# Antibody side chains at the surface of an ArsR family regulator

The target was an ArsR family transcriptional regulator from a Desulfurococcaceae archaeon.

Target sequence: MLEETVINALKELKSATFEDLRKYLREEKKEEFLDIELRRVLTKLLKEGKIEKVPDPRKNKFLFSIRS

Starting antibody Fv, numbered sequentially along each chain: VH: QVQLLESGGKLVKPGGSLRLSCAASGFTYNNGDMIWIRQAPGKGLEWISYIFASTGRKIYADSLMGRFTISRDNAKNSLYLQMNSLRTEDTAVYYCARDNPDLEYPNSNNDDVLHWGQGTLVTVSS VL: DIVMTQSPLSLPVTPGEPASISCRSSQSLLRSKGNSYLEWYLQKPGQSPQLLIYLASYRASGVPDRFSGSGSGTDFTLKISRVEAEDAGVYYCMQYGDYRFTFGGGTKVEIK

Predicted complex (target, then binder):
């Protein structure tokens, strides 16, 4: 289940950019998914308040993490 | 914002070949999965092919029967569609597309819209 | 291959009235527990398609509350509770539950 795998990955990574999360899931966890699947899951999890995104000015990118 | 510009569409006779290009440019670009979609005149949308960003794996609609090949050149920010053995039913506007990168960059609007190119017209006729 | 059957093909609607569009897939679109890999798009004349609904029932950012999606597995519905003039265009369902993309044939919504 991609949604559950994303949540578990963010728990392990603490925070991650979209690219870092995609790489981790595809390469470390060997998950097969389309980019659209990951984006829709992240958008759903953000809308449900289960994760948050925070800008990182040093990277000029969002970091995703579990919302406590 | 990412901008996508297709090129290479023209009139081709049945049985011919044609290569389409899609140049990605814009304010920010990242290597994402890329998609070819077509729309025949007066008809609906039809997916053609998909290429994965990280692995380069390629997926095609079954209806193409191996006649089309998707490829990408990340150094040039370009996507290609090689079309062989063209048929009259391949007449369409061909679009490249990708997901909106708004989840990656803080300065973008939070818009979940796919980024589509303007399309390039391929006409297959005697 | 998954076939997407969309109805009606044409839907003339009086402003302020509800509208309903149906999409049926030949195979289940459930890939994860509780998630159907089905989206709804609107293509206005001269424009690229815009996302309305993702995962069958979630509204995309900026989409008005009058749009709602429902259904799971094989049968899906898009409803517009009160159609407005700017809602005119061709509506498509799209599935990606088999690592491929398939669009429905489209529903042309016309404002009378």
């Amino acid at each position: 289940m991609l949604e559950e795998t994303v949540i578990n990955a963010l728990k392990e990574l603490k925070s991650a950019t979209f690219e870092d999360l995609r790489k981790y899931l595809r390469e470390e966890k060997k998950e097969e998914f389309l980019d659209i699947e990951l984006r829709r899951v992240l958008t759903k999890l953000l809308k449900e308040g289960k994760i948050e995104k925070v800008p990182d000015p040093r990277k000029n990118k969002f970091l995703f993490s579990i919302r406590s | 914002q990412v901008q996508l510009l297709e090129s290479g569409g023209k009139l081709v006779k049945p049985g011919g070949s044609l290569r389409l290009s899609c140049a990605a440019s814009g304010f920010t670009y990242n290597n994402g999965d890329m998609i070819w979609i077509r729309q025949a005149p007066g008809k609906g949308l039809e997916w053609i092919s998909y290429i994965f960003a990280s692995t380069g794996r390629k997926i095609y609609a079954d209806s193409l029967m191996g006649r089309f090949t998707i490829s990408r050149d990340n150094a040039k920010n370009s996507l290609y569609l090689q079309m062989n053995s063209l048929r009259t039913e391949d007449t369409a506007v061909y679009y490249c597309a990708r997901d909106n990168p708004d989840l990656e960059y803080p300065n973008s609007n939070n818009d979940d819209v796919l980024h589509w190119g303007q399309g390039t017209l391929v006409t297959v006729s005697s | 291959d998954i076939v997407m059957t969309q109805s009606p093909l044409s839907l003339p609607v009086t402003p302020g009235e509800p509208a309903s569009i149906s999409c049926r897939s030949s195979q289940s679109l459930l890939r994860s527990k509780g998630n159907s890999y089905l989206e709804w798009y609107l293509q206005k004349p001269g424009q690229s398609p815009q996302l309305l609904i993702y995962l069958a029932s979630y509204r995309a950012s900026g989409v008005p509350d009058r749009f709602s999606g429902s259904g799971s597995g094989t049968d899906f519905t898009l409803k517009i509770s009160r159609v407005e003039a700017e809602d005119a265009g061709v509506y498509y369902c799209m599935q990606y539950g088999d690592y491929r993309f398939t669009f429905g044939g489209g529903t042309k919504v016309e404002i009378k």

The structures and binding effects described here were plausible estimates from computer prediction, and none was measured.

## Mutant 1

Two swaps came together: F to Y at heavy position 52 and Y to K at light position 96. Heavy F52, in CDR-H2, had rested against target R26 and L34, and light Y96, in CDR-L3, against target L34, I36 and E37.

The pair was expected to hurt binding badly and was dropped. No reliable binding pose emerged, and neither swap could be blamed individually.

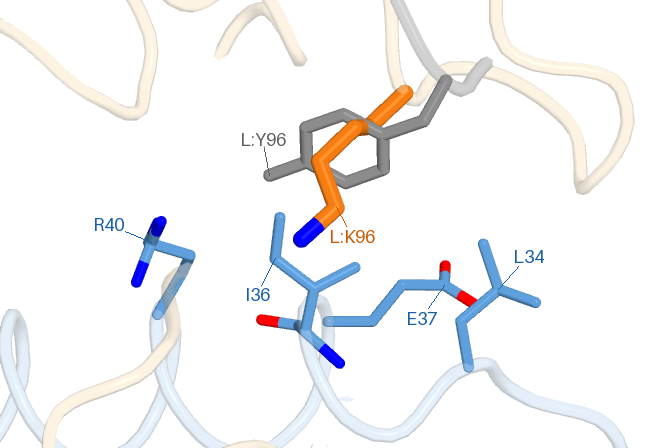
Light Y to K at position 96, overlaid on the earlier pose near target L34, I36, E37 and R40, with the old side chain gray, the new one orange and target residues blue. These views use one predicted model apiece and draw its polar contacts as dashes; the text follows the consensus of the predictions, so the two can differ.

## Mutant 2

The heavy chain received D to H at position 33 and R to Y at position 57. Heavy D33, in CDR-H1, had formed a salt bridge with target R26 and hydrogen-bonded with target D35, despite their like charges. Heavy R57 had paired with target E32.

This combination was computed to be strongly unfavorable, and its placement was uncertain. Removing both charged partners may have been responsible.

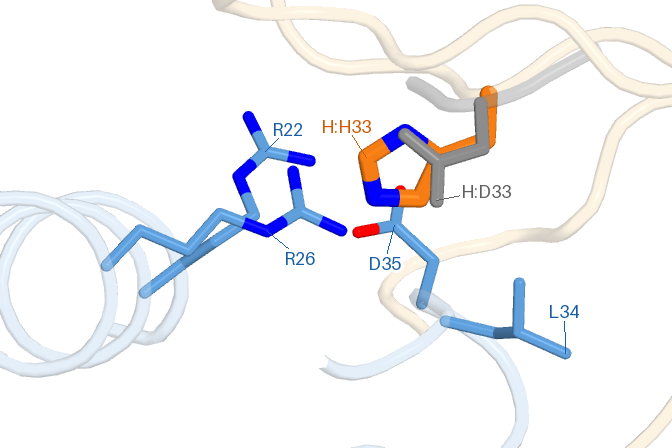
Heavy D to H at position 33, overlaid on the earlier pose near target R22, R26, L34 and D35.

## Mutant 3

This mutant combined E to G at heavy position 104 with Y to R at light position 58. Heavy E104, in CDR-H3, had touched target F18, paired with R39 and hydrogen-bonded backbone to backbone with F62, while lying near the like-charged E19. Light Y58, in CDR-L2, had lain against target K44 and hydrogen-bonded to E48.

Together the swaps were expected to hurt, and the pose became unreliable. Glycine cannot form a salt bridge and can loosen a loop, but its share of the loss was unknown.

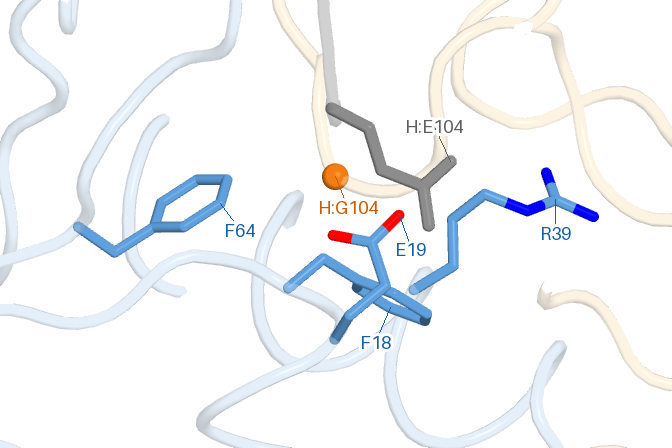
Heavy E to G at position 104, with target F18, E19, R39 and F64.

## Mutant 4

The swap was Y to L at light position 96, where the ring had touched target L34, I36 and E37.

The computed effect was unfavorable. Leucine still reached target I36 and E37 but no longer L34, suggesting that the smaller side chain covered this patch less well.

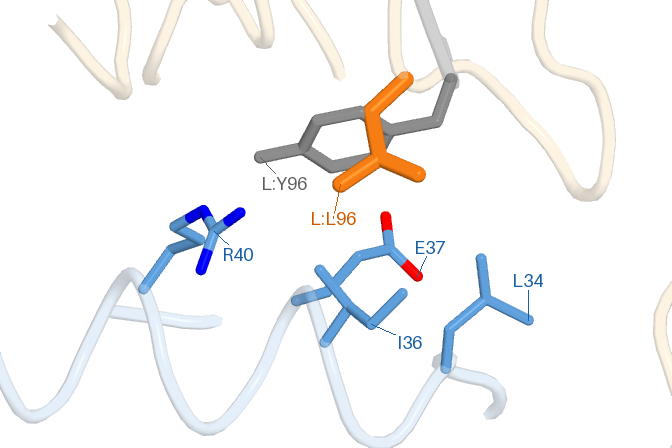
Light Y to L at position 96, with target L34, I36, E37 and R40.

## Mutant 5

In CDR-H1, the swap was N to F at heavy position 31. The asparagine's backbone had hydrogen-bonded to target R22.

Predicted binding was essentially unchanged, and the swap was not kept. Phenylalanine found no lasting contact, while heavy N30 gained a hydrogen bond to target E19, perhaps offsetting the lost one.

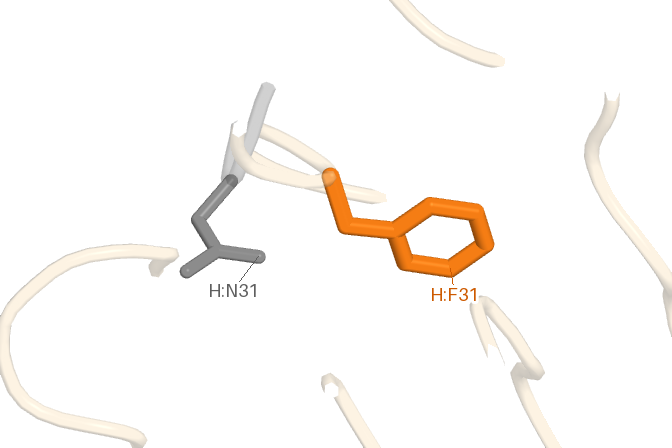
Heavy N to F at position 31, with no target residue near enough to draw.

## Mutant 6

Y to R at light position 58 was now made alone, replacing the ring that met target K44 and E48.

On its own it was expected to hurt, and the antibody could not be placed reliably. Although arginine could in principle pair with target E48, its positive charge probably suited the neighboring K44 and K47 poorly.

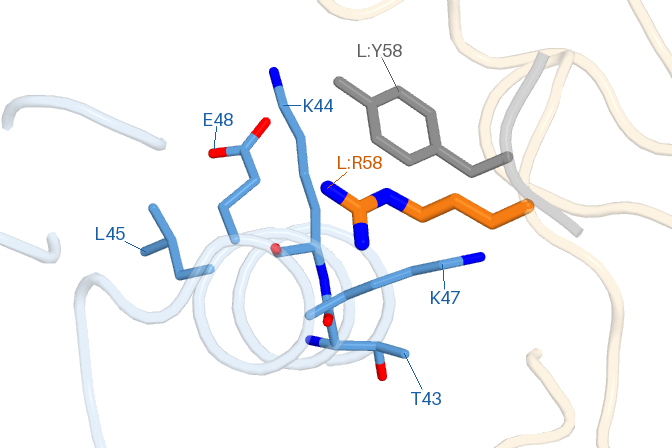
Light Y to R at position 58, overlaid on the earlier pose near target T43, K44, L45, K47 and E48.

## Mutant 7

Next came F to E at heavy position 52, whose ring had leaned on target R26 and L34.

The swap was computed to be favorable, and this mutant became the best design so far. Glutamate formed a salt bridge with target R26 and a hydrogen bond to the backbone of D35, despite that residue's nearby negative charge. Heavy D33 switched from target R26 to R39, heavy Y50 reached target I36, and heavy Y29 hydrogen-bonded to target N60. Heavy N31 and D33 lost their backbone bonds to target R22 and D35, respectively. The gain plausibly came from giving each of these arginines, R26 and R39, a well-placed acidic partner.

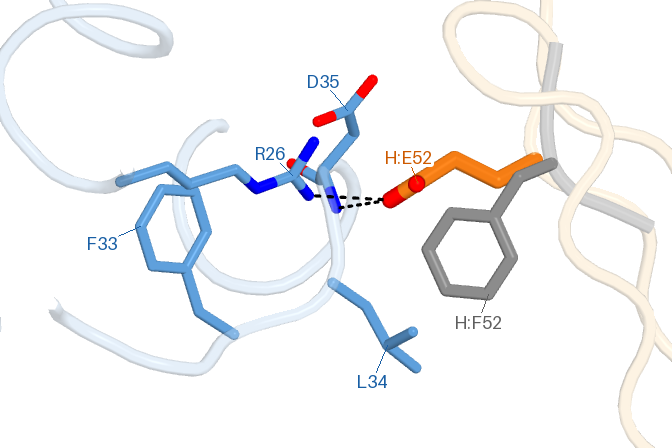
Heavy F to E at position 52, with the old binder overlaid on the new pose near target R26, F33, L34 and D35.

## Mutant 8

The heavy chain took E to N at position 52 and N to D at position 100. Heavy E52 had engaged target R26 and D35, while heavy N100 had only grazed target R39.

The pair was expected to hurt, so E52 stayed. Heavy N52 made only a hydrogen bond to target R26, and heavy D100 bonded to target R39 through its backbone. Heavy D33 lost its salt bridge to R39. Weaker charge pairing was a possible cause, though the swaps were not separated.

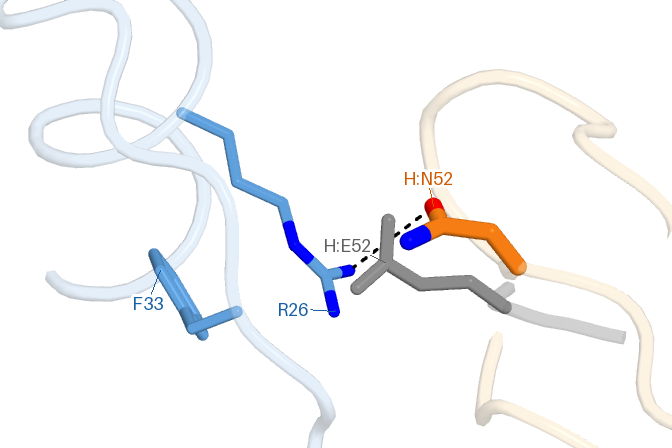
Heavy E to N at position 52, with the old binder overlaid on the new pose near target R26 and F33.

## Mutant 9

In CDR-H3, the swap was L to Y at heavy position 103. Leucine had nestled against target R39, L42 and F64.

Tyrosine was computed to be unfavorable. It kept target R39 and F64 but lost L42, and new contacts elsewhere did not compensate. The long, flat ring probably fitted this largely hydrophobic spot less well than a compact, branched side chain.

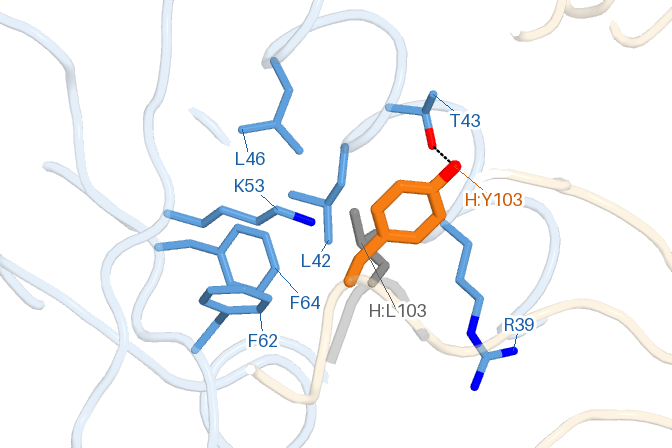
Heavy L to Y at position 103, with target R39, L42, T43, L46, K53, F62 and F64.

## Mutant 10

The swap was E to I at heavy position 104, which had contacted target F18, R39 and the backbone of F62.

It was expected to hurt. Isoleucine preserved the F18 contact and the backbone bond but could not form the salt bridge to R39. Heavy Y29 and Y50 also let go of target N60 and I36. The acidic group seemed to supply something that packing alone could not.

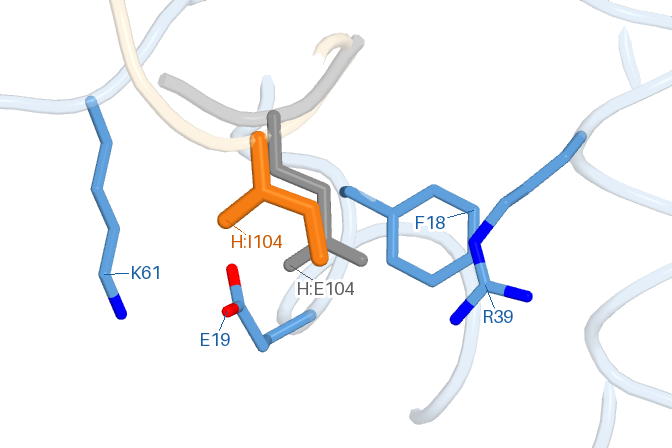
Heavy E to I at position 104, with target F18, E19, R39 and K61.

## Mutant 11

This mutant carried E to I at light position 39, in CDR-L1. The glutamate had formed a salt bridge with target R40.

The computed effect was severely unfavorable, with no dependable pose. A hydrophobic side chain presumably left the arginine's charge poorly satisfied within the interface.

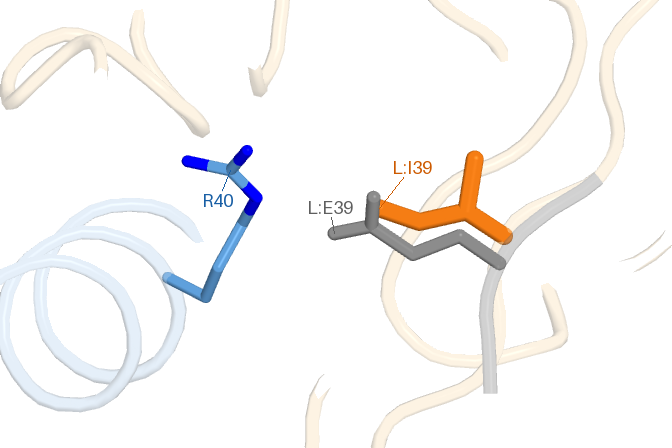
Light E to I at position 39, overlaid on the earlier pose near target R40.

## Mutant 12

D to H at heavy position 33 was combined with E to I at heavy position 52. These acids had paired with target R39 and R26, respectively, and both lay near target D35.

The swaps were expected to hurt greatly, and no trustworthy pose was found. Losing the salt bridges probably outweighed any relief of repulsion from D35, though each swap's share was unresolved.

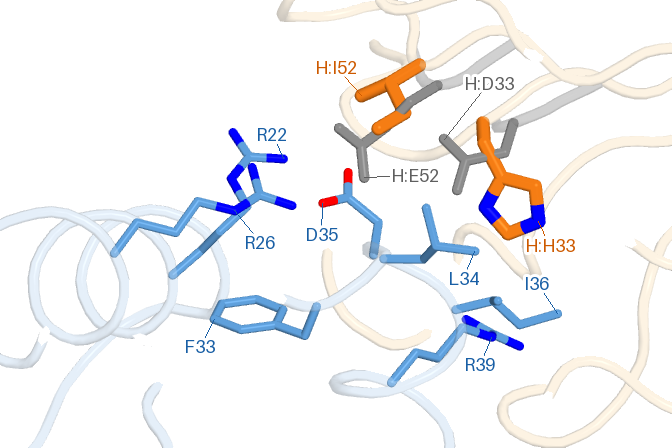
Heavy E to I at position 52 and D to H at position 33, with target R22, R26, F33, L34, D35, I36 and R39.

## Mutant 13

The swap was Y to D at light position 54, a framework residue whose ring had spanned target R40, T43 and K44.

Aspartate was computed to be unfavorable. It gained a salt bridge to R40 but lost T43 and K44. Broad coverage of this target helix apparently mattered more than another charge pair.

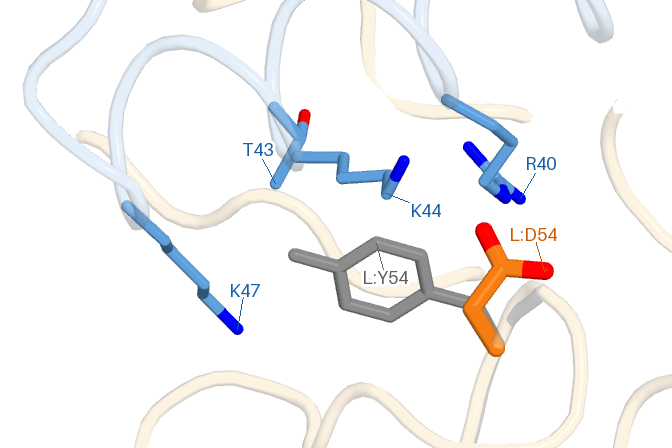
Light Y to D at position 54, with target R40, T43, K44 and K47.

## Mutant 14

In CDR-H3, the swap was V to L at heavy position 113. Valine had just brushed target R40.

Leucine was expected to help and was carried into the best design so far. It settled against target T43, its extra length probably closing a gap that valine had left.

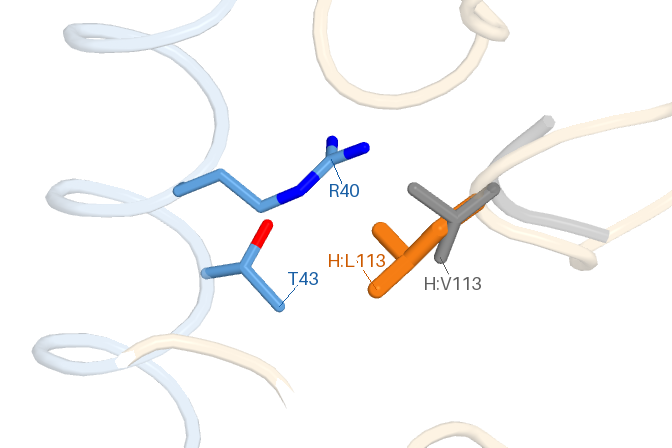
Heavy V to L at position 113, with target R40 and T43.

## Mutant 15

The light chain received G to S at position 34 and Y to K at position 99. Light G34, in CDR-L1, had made no consistent contact. Light Y99, in CDR-L3, had lain along target E32, F33 and L34 and hydrogen-bonded to the F33 backbone.

The pair was computed to be favorable, and both swaps joined the best design so far. Serine hydrogen-bonded to target K44. Lysine gave up the backbone bond but kept the packing and added a salt bridge to target E37. Heavy L113 also reached target R40, and the light K33 backbone bonded to target E4. Either swap, or both, could have supplied the gain.

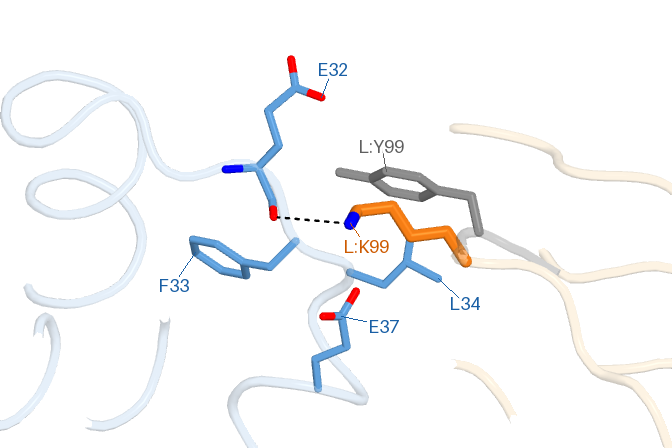
Light Y to K at position 99, with target E32, F33, L34 and E37.

## Mutant 16

The swap was Y to E at light position 58. Tyrosine had touched target K44 and E48 and hydrogen-bonded to the latter.

The computed effect was about neutral, so tyrosine stayed. Glutamate kept the K44 contact and paired with target K47, but sat near the like-charged E48. Attraction and repulsion may have roughly canceled.

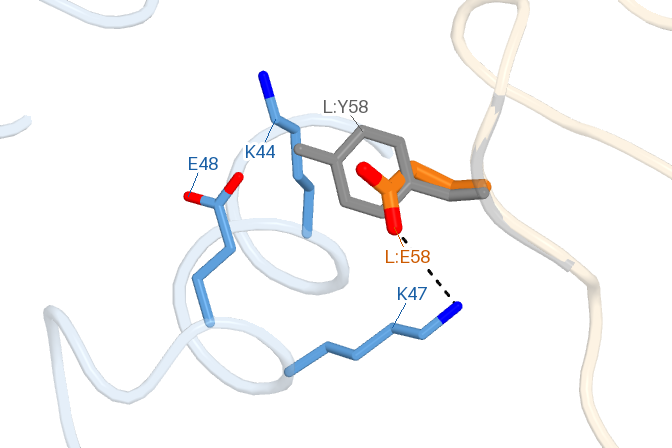
Light Y to E at position 58, with target K44, K47 and E48.

## Mutant 17

E to F at heavy position 52 restored the starting residue, replacing the glutamate that engaged target R26 and D35.

This reversal was expected to hurt substantially. The ring returned to target R26 and L34, and heavy D33 swung from target R39 back to R26. Heavy Y50 lost target I36, and heavy S54 lost its bond to target D35. Position 52 thus appeared to organize its neighbors' contacts as well as its own.

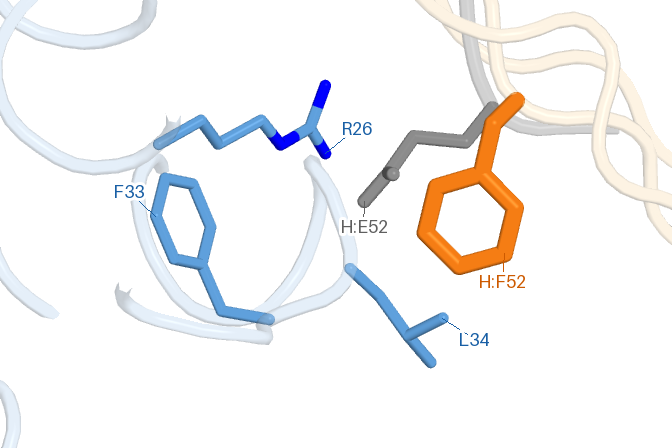
Heavy E to F at position 52, with the old binder overlaid on the new pose near target R26, F33 and L34.

## Mutant 18

The swap was E to V at light position 39, the salt-bridge partner of target R40.

Valine was computed to be highly unfavorable and left the pose uncertain. As with isoleucine, the likely cause was the missing negative charge.

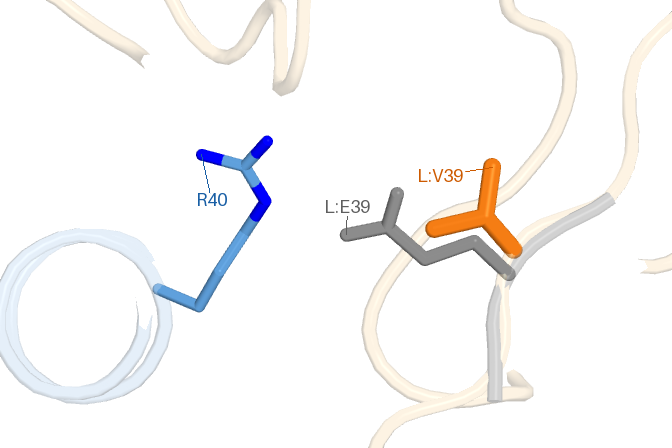
Light E to V at position 39, overlaid on the earlier pose near target R40.

## What the predictions favored

The best design overall was mutant 15, expected to bind far better than the start. It carried F to E at heavy position 52, V to L at heavy position 113, G to S at light position 34 and Y to K at light position 99.

Final sequences: VH: QVQLLESGGKLVKPGGSLRLSCAASGFTYNNGDMIWIRQAPGKGLEWISYIEASTGRKIYADSLMGRFTISRDNAKNSLYLQMNSLRTEDTAVYYCARDNPDLEYPNSNNDDLLHWGQGTLVTVSS VL: DIVMTQSPLSLPVTPGEPASISCRSSQSLLRSKSNSYLEWYLQKPGQSPQLLIYLASYRASGVPDRFSGSGSGTDFTLKISRVEAEDAGVYYCMQYGDKRFTFGGGTKVEIK

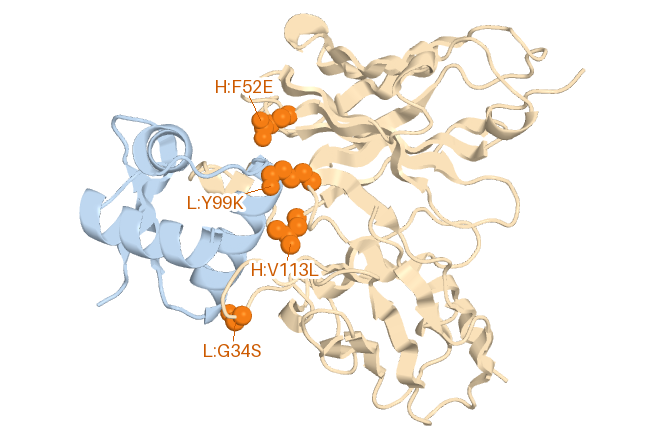
The final complex, with the target pale blue, the binder pale orange and side chains that differ from the start as orange spheres.

The predictions favored acidic partners for the target's arginines: heavy E52 for R26, heavy E104 for R39 and light E39 for R40. Heavy D33 and D99 added to this network, though neither was changed alone.

Around those charges, fit mattered. Leucine was preferred at heavy 103, against target L42 and F64, and at heavy 113, against target R40 and T43. Tyrosine was preferred at light 54, across target R40, T43 and K44, and at light 96, beside target E37. Light S34 and K99, meeting target K44 and E37, were favored as a pair.

The predictions argued against hydrophobic replacements for the key glutamates, smaller side chains at light 54 and 96, and tyrosine at heavy 103. Light 58 tolerated tyrosine or glutamate, but arginine there, near target K44 and K47, was best avoided.